# A nanobody against the phosphocarrier protein HPr

An aspartate at the end of a strand meets two neighbouring residues of the starting nanobody, each through a hydrogen bond. It belongs to our target, the phosphocarrier protein HPr from Psittacicella, and lies in a site made of strands and short loops. Every structure and outcome here is computed, and none has been checked by experiment.

Target sequence: MTVSKDLIITAPHGIHMRPATAFAKAAKEFESKVTITAAGETVSAKSPVKIISLNLAKDTAITLTCDGADEEKALETLSALINTLE

Starting nanobody: QVQLQESGGGLVQAGGSLRLSCAASGRTFSILIMGWFRQAPGKEREFVAAVLRSGDGAYYADSVKGRFTISRDNAKNTVFLQMNSLKPEDTAVYYCAGMRRLLPINREENYDYWGKGTQVTVSS

Folding the sequences together gives this model.
């Protein structure tokens, strides 16, 4: 089973290395596979380097996808988190 | 292919309200992020609002926050812009637009489909 949610990046400086590292660390707490899709690319959200490769500027639309036993909790937690990081 | 047609424009006094509709033809409306842009005479076209594919997310230019509401009805292939507390500065041609890829939503070059526009005129 897989769950997804569309989001807009609202962080004023986008998702650079510091917020990417914090987000990946949070994503690693979940058993589920966690991916971010933007601009036709999908990457693991458990890797800060892969997240940064998406170049997620402010106002970018993304899809957050979780797949695993804890997928709904992962999606709920991570979608609430992504725009709070700096 | 998607074709977009706006309606609901017109003349209204300052402080009044209008509701714009944008009807989409084609099979792919539900996979598009939909937006509204506007262009006043002599100005560049500017972002007004966007709504995500599910309808569960709306984003607005600072100049319209709290006054305008974007929404969509995927069953009817329609996007709406409710405009309240209108000001003369809101006078413009309003365009509906659709974006297929997940890109920055406030940049007109990222939108693939465009309507022909509907005139909104706000008199003082």
């Amino acid at each position: 089973m897989t769950v997804s949610k569309d989001l807009i990046i609202t962080a004023p400086h986008g998702i650079h290395m510091r917020p990417a590292t914090a987000f990946a660390k949070a994503a690693k707490e979940f058993e589920s596979k966690v991916t971010i899709t933007a601009a036709g690319e999908t990457v693991s959200a458990k890797s800060p380097v892969k997240i940064i490769s998406l170049n997620l500027a402010k106002d970018t639309a993304i899809t957050l996808t979780c797949d695993g036993a804890d997928e709904e909790k992962a999606l709920e937690t991570l979608s609430a988190l992504i725009n709070t990081l700096e | 292919q998607v074709q977009l047609q706006e309606s609901g424009g017109g003349l209204v006094q300052a402080g009044g309200s209008l509701r714009l509709s944008c009807a989409a033809s084609g099979r792919t409306f539900s996979i598009l992020i939909m937006g509204w842009f506007r262009q006043a005479p002599g100005k560049e076209r500017e972002f007004v609002a966007a709504v995500l594919r599910s309808g569960d997310g709306a984003y607005y230019a600072d100049s319209v926050k709290g006054r305008f509401t974007i929404s969509r009805d995927n069953a009817k292939n329609t996007v709406f812009l409710q405009m309240n507390s209108l000001k003369p500065e809101d006078t413009a041609v309003y365009y509906c637009a659709g974006m297929r890829r997940l890109l920055p939503i406030n940049r007109e070059e990222n939108y693939d489909y465009w309507g022909k526009g509907t005139q909104v005129t706000v008199s003082s």

Residues are numbered sequentially along each chain, not by an antibody scheme. The nanobody's CDR2 loop meets the target from Asp6 to Thr10 and at Thr63, while CDR3 makes backbone hydrogen bonds with target Ala39, Asp59 and Ala61. Each mutant carries replacements in the nanobody and is compared with the working design, the best so far.

## CDR3 and its CDR2 neighbour

Leu102 in CDR3 rests against target Thr37, Ala38, Ala61 and Ile62, and its backbone bonds to that of Ala39. What does L102Y do?

Result: The mutant is predicted to bind far more weakly, with no reliable placement on the target. Tyrosine's rigid ring may be too large for this spot.

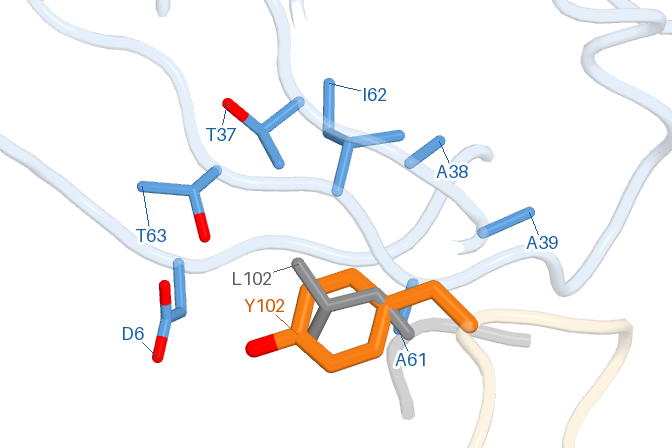
L102Y near target Thr37, Ala39, Ala61 and Ile62, with the old side chain gray, the new one orange and target residues blue. Dashes in these pictures mark polar contacts in a single prediction; some don't hold up in repeat predictions, and the text doesn't count them.

Further along CDR3, Pro104 touches target Thr60, while Ile105 touches Ile8 and shares a backbone hydrogen bond with Asp59. How do P104G and I105N fare together?

Result: Predicted affinity falls sharply, and the pose becomes uncertain. Glycine might loosen the loop, or asparagine might fit poorly, but the two effects cannot be separated.

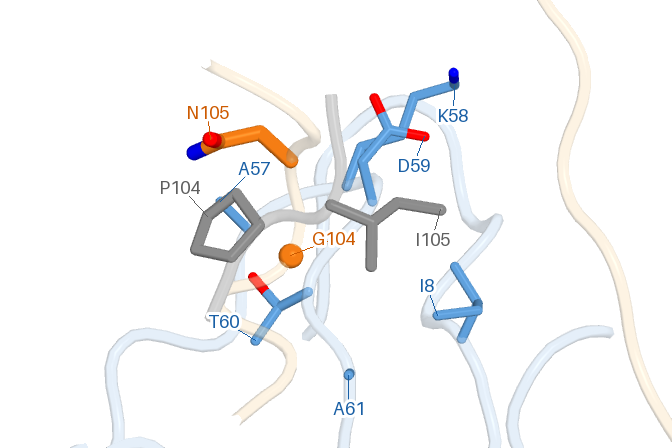
P104G and I105N, laid onto the earlier design's pose, near target Ile8, Asp59 and Thr60.

What if L102T puts a small polar side chain where leucine meets target Thr37, Ala38, Ala61 and Ile62?

Result: The replacement is predicted to be deleterious, and no dependable complex emerges. Threonine probably fills less of the space that leucine occupies.

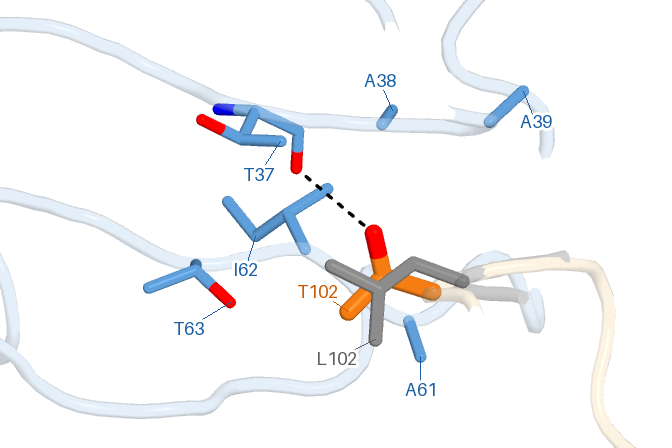
L102T beside target Thr37, Ala38, Ala61 and Ile62.

What about L102P with P104A, changing both that leucine and the proline that touches target Thr60?

Result: Much weaker binding is predicted, without a settled pose. Moving a proline could reshape the loop's backbone, though this pair alone cannot assign the blame.

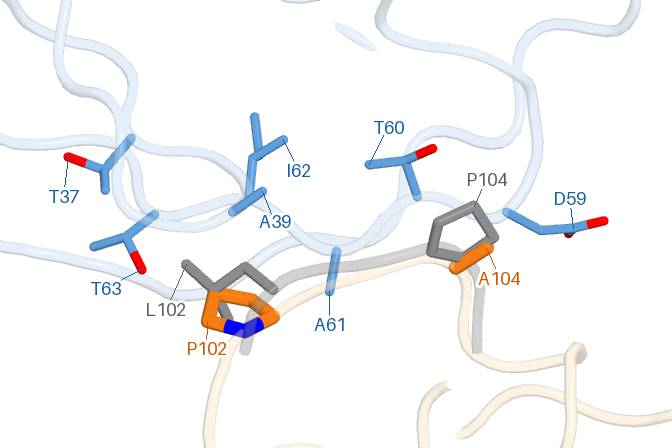
L102P and P104A near target Thr37, Ala39, Thr60 and Ala61.

Leu52 in CDR2 lies along target Asp6, Leu7 and Ile8. Leu103 in CDR3 touches target Ala39 and bonds to the backbone of Ala61. What follows from L52I with L103Q?

Result: Predicted affinity drops steeply, and the nanobody cannot be placed with confidence. Either the altered branching at 52 or the added polarity at 103 could be responsible.

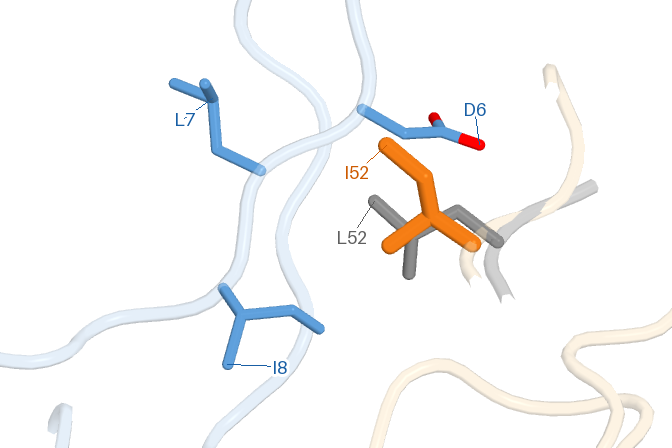
L52I beside target Asp6, Leu7 and Ile8.

How does L102P fare alone, at the position whose backbone pairs with target Ala39?

Result: It is predicted to be strongly deleterious, again leaving the pose unresolved, so it needs no help from P104A to do harm. Proline lacks leucine's reach and an amide hydrogen, which may disturb both packing and backbone pairing.

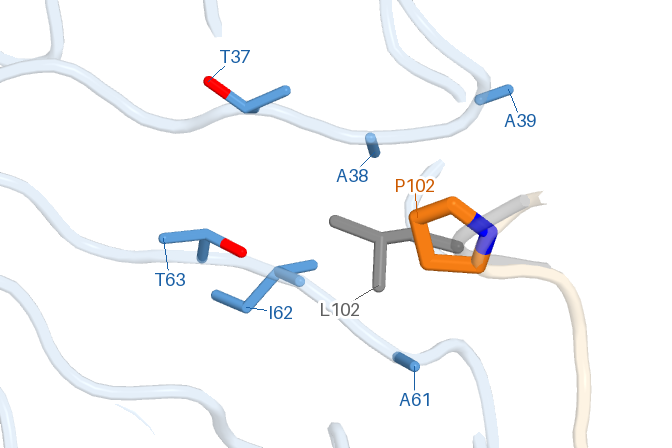
L102P beside target Thr37, Ala38, Ala39 and Ala61.

What happens when P104K swaps the ring that touches target Thr60 for a long, positively charged side chain?

Result: The mutant is predicted to bind more tightly and becomes the working design. Lys104 lies against target Asp59 instead of Thr60. No salt bridge appears, but a positive charge near the aspartate may still help.

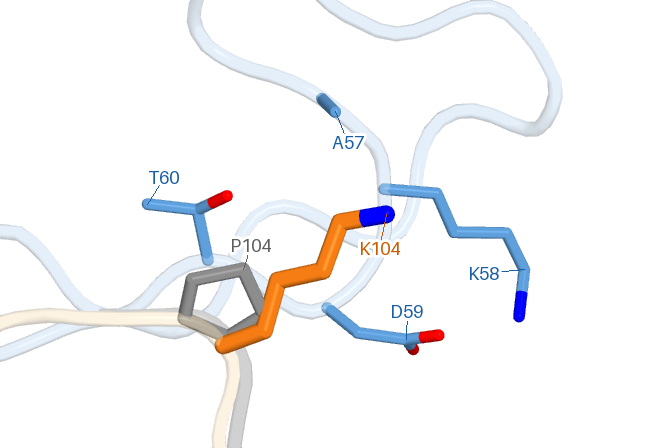
P104K near target Ala57, Lys58, Asp59 and Thr60.

With Lys104 in place, Leu102 contacts target Thr37, Ala61 and Ile62 and keeps its backbone bond to Ala39. What does its isomer do, in L102I?

Result: Predicted affinity falls a long way, and no trustworthy pose remains. Isoleucine is just as large and hydrophobic but branches closer to the backbone, so shape seems to matter.

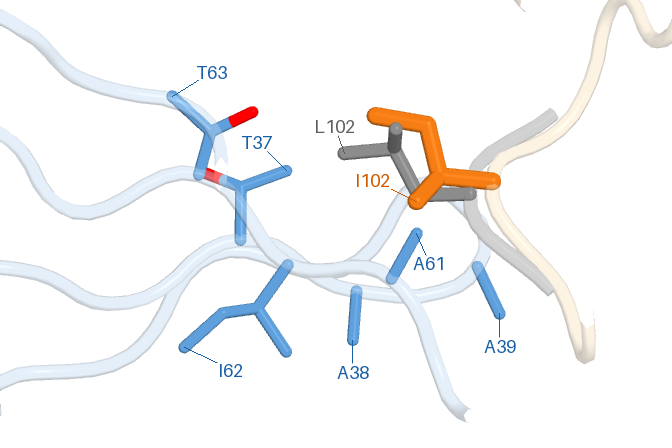
L102I beside target Thr37, Ala39, Ala61 and Ile62.

And L102V, which offers those same target residues a side chain one carbon smaller?

Result: This mutant is predicted to bind much more weakly, its position on the target unclear. Valine shares the early branch of isoleucine and threonine, which suggests that the site prefers leucine's branch, one carbon further out.

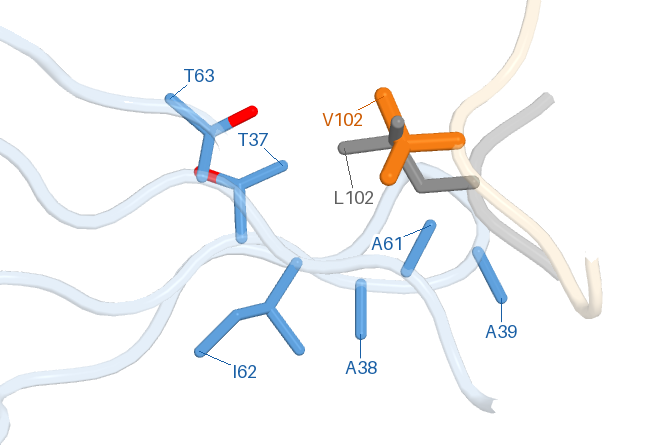
L102V beside target Thr37, Ala39, Ala61 and Ile62.

## CDR2 and the target's first strand

The nanobody's Tyr59, in CDR2, leans on target Ile8. What is the effect of Y59R?

Result: Predicted affinity rises, and Arg59 joins Lys104 in the working design. The arginine packs against target Ile8 and Thr10 and forms a salt bridge with target Asp59, which the nanobody's Ile105 now also packs against. These gains apparently outweigh the nearby like charge of target Lys58.

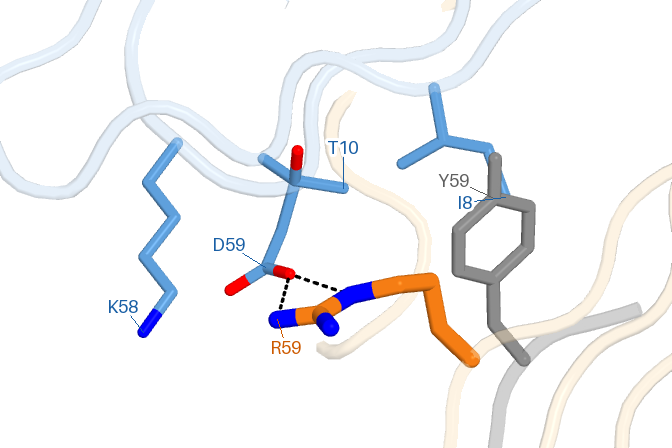
Y59R among target Ile8, Thr10, Lys58 and Asp59.

Ile31 in CDR1 has no lasting contact with the target, whereas Leu52 covers target Asp6, Leu7 and Ile8. What do I31T and L52N do together?

Result: The pair is predicted to be beneficial, and both are carried forward. Thr31 still makes no steady contact. Asn52 hydrogen-bonds to the backbone of target Asp6 and touches Ile8, while the nanobody's Asp56 gains a salt bridge with target Lys5. The new polar contacts are a plausible explanation, but neither replacement is tested alone.

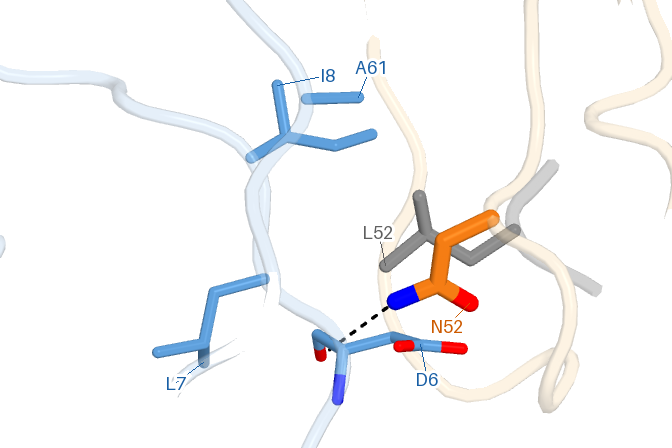
L52N near target Asp6, Leu7, Ile8 and Ala61.

## Where both loops meet the target

Ile105 in CDR3 now packs against target Asp59 as well as bonding to its backbone. What does I105L change?

Result: Far weaker binding is predicted. Leu105 keeps the backbone bond and touches target Ile8, but it no longer packs against Asp59, and the nanobody's Lys104 and Asn106 lose their contacts with that aspartate. Isoleucine's shape may hold this stretch of loop in position.

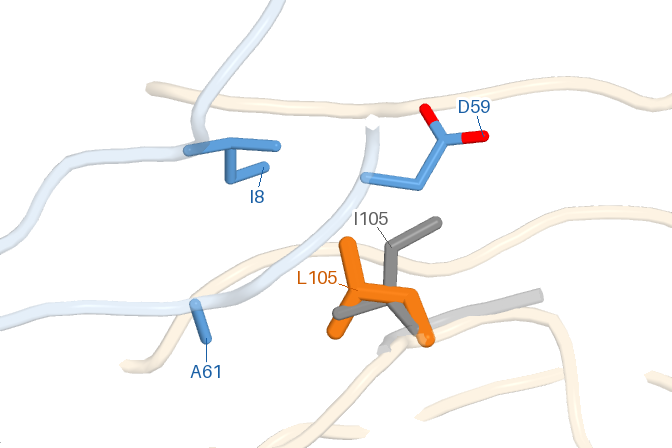
I105L near target Ile8, Asp59 and Ala61.

Asp56 in CDR2 forms the salt bridge with target Lys5. What happens when D56R reverses its charge?

Result: Predicted affinity falls heavily. Arg56 finds no steady partner on the target, probably because an attraction to the lysine has become a repulsion.

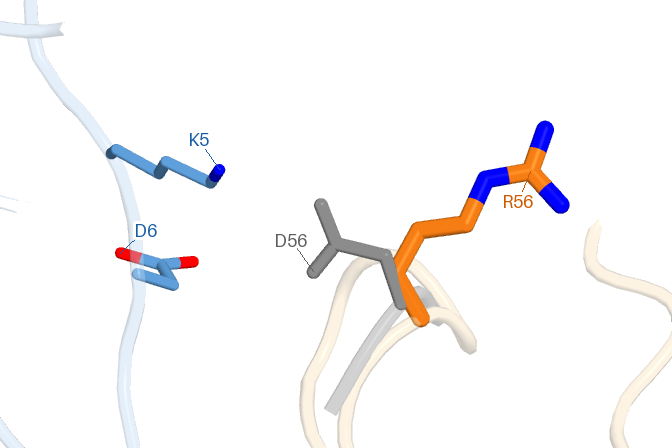
D56R near target Lys5 and Asp6.

Asn52 bonds to the backbone of target Asp6 and touches Ile8, while Ile105 holds target Asp59. How does N52K fare with I105F?

Result: The combination is predicted to be highly deleterious and yields no credible pose. Lysine may not reproduce asparagine's short hydrogen bond, and phenylalanine may crowd the loop; either could suffice.

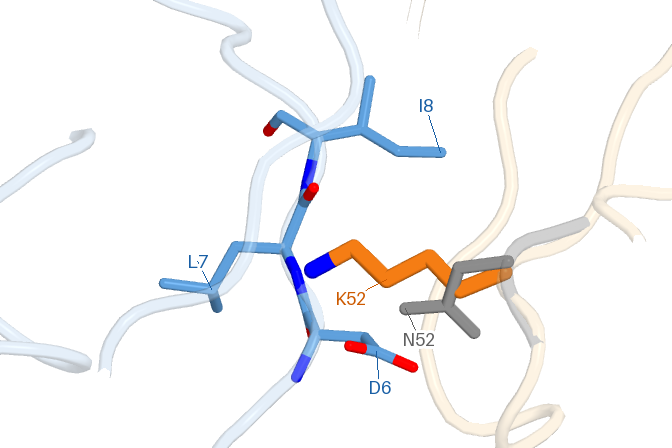
N52K, laid onto the earlier design's pose, beside target Asp6, Leu7 and Ile8.

Arg53 in CDR2 makes a salt bridge with target Asp6 and a hydrogen bond to Thr63. Leu102 sits against target Thr37, Ala38, Ala61 and Ile62. What comes of R53K with L102F?

Result: The mutant is predicted to bind far more weakly, with its placement in doubt. Phenylalanine may share tyrosine's problem of bulk, and lysine may not span both of arginine's partners. Their separate contributions are unknown.

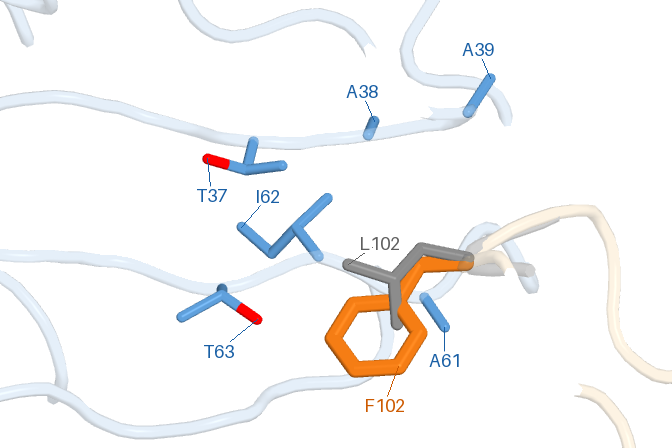
L102F near target Thr37, Ala38, Ala61 and Ile62.

What does L102P do in the current working design, where leucine keeps that packing and its backbone bond to target Ala39?

Result: Predicted affinity again drops sharply, and no firm pose is found. The gains elsewhere do not appear to compensate for proline here.

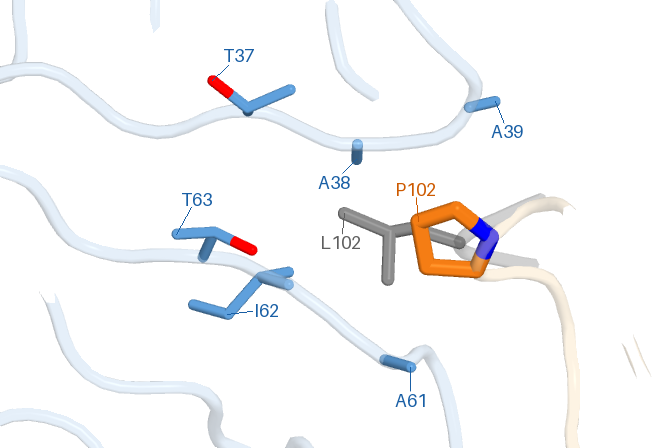
L102P beside target Thr37, Ala39, Ala61 and Ile62.

## The whole interface

The best design carries I31T, L52N, Y59R and P104K. It is predicted to bind far more tightly than the starting nanobody, and its modelled interface is confident.

Final nanobody: QVQLQESGGGLVQAGGSLRLSCAASGRTFSTLIMGWFRQAPGKEREFVAAVNRSGDGARYADSVKGRFTISRDNAKNTVFLQMNSLKPEDTAVYYCAGMRRLLKINREENYDYWGKGTQVTVSS

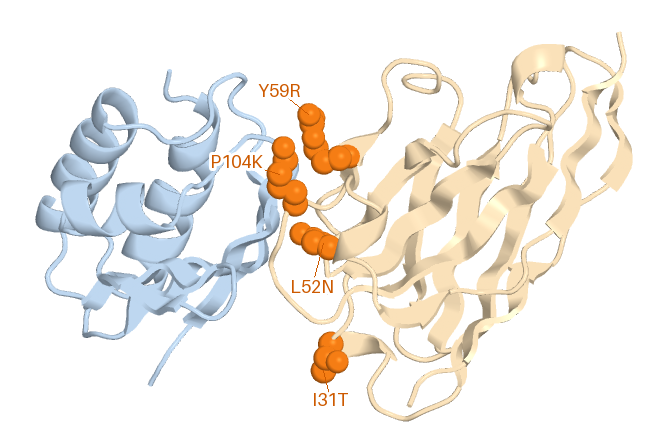
The final complex, with the target pale blue, the nanobody pale orange and the side chains that differ from the start as orange spheres.

What does this target want? The predictions favor a CDR3 that pairs its backbone with target Ala39, Ala61 and Asp59, through nanobody positions 102, 103 and 105. They favor leucine at 102 and isoleucine at 105, where even exchanging one isomer for the other is costly. Around target Asp59 they favor long, positive side chains, the nanobody's Arg59 and Lys104, alongside the hydrogen bond from Asn106.

Along the first strand, they favor a negative side chain at nanobody position 56, facing target Lys5. The best design also has Asn52 bonding to the backbone of target Asp6, Arg53 bridging to its side chain, and Leu103 against target Ala39, although these positions are only ever changed in pairs with others.

The predictions argue against aromatic rings, proline or early-branching side chains at 102, leucine at 105, and arginine at 56.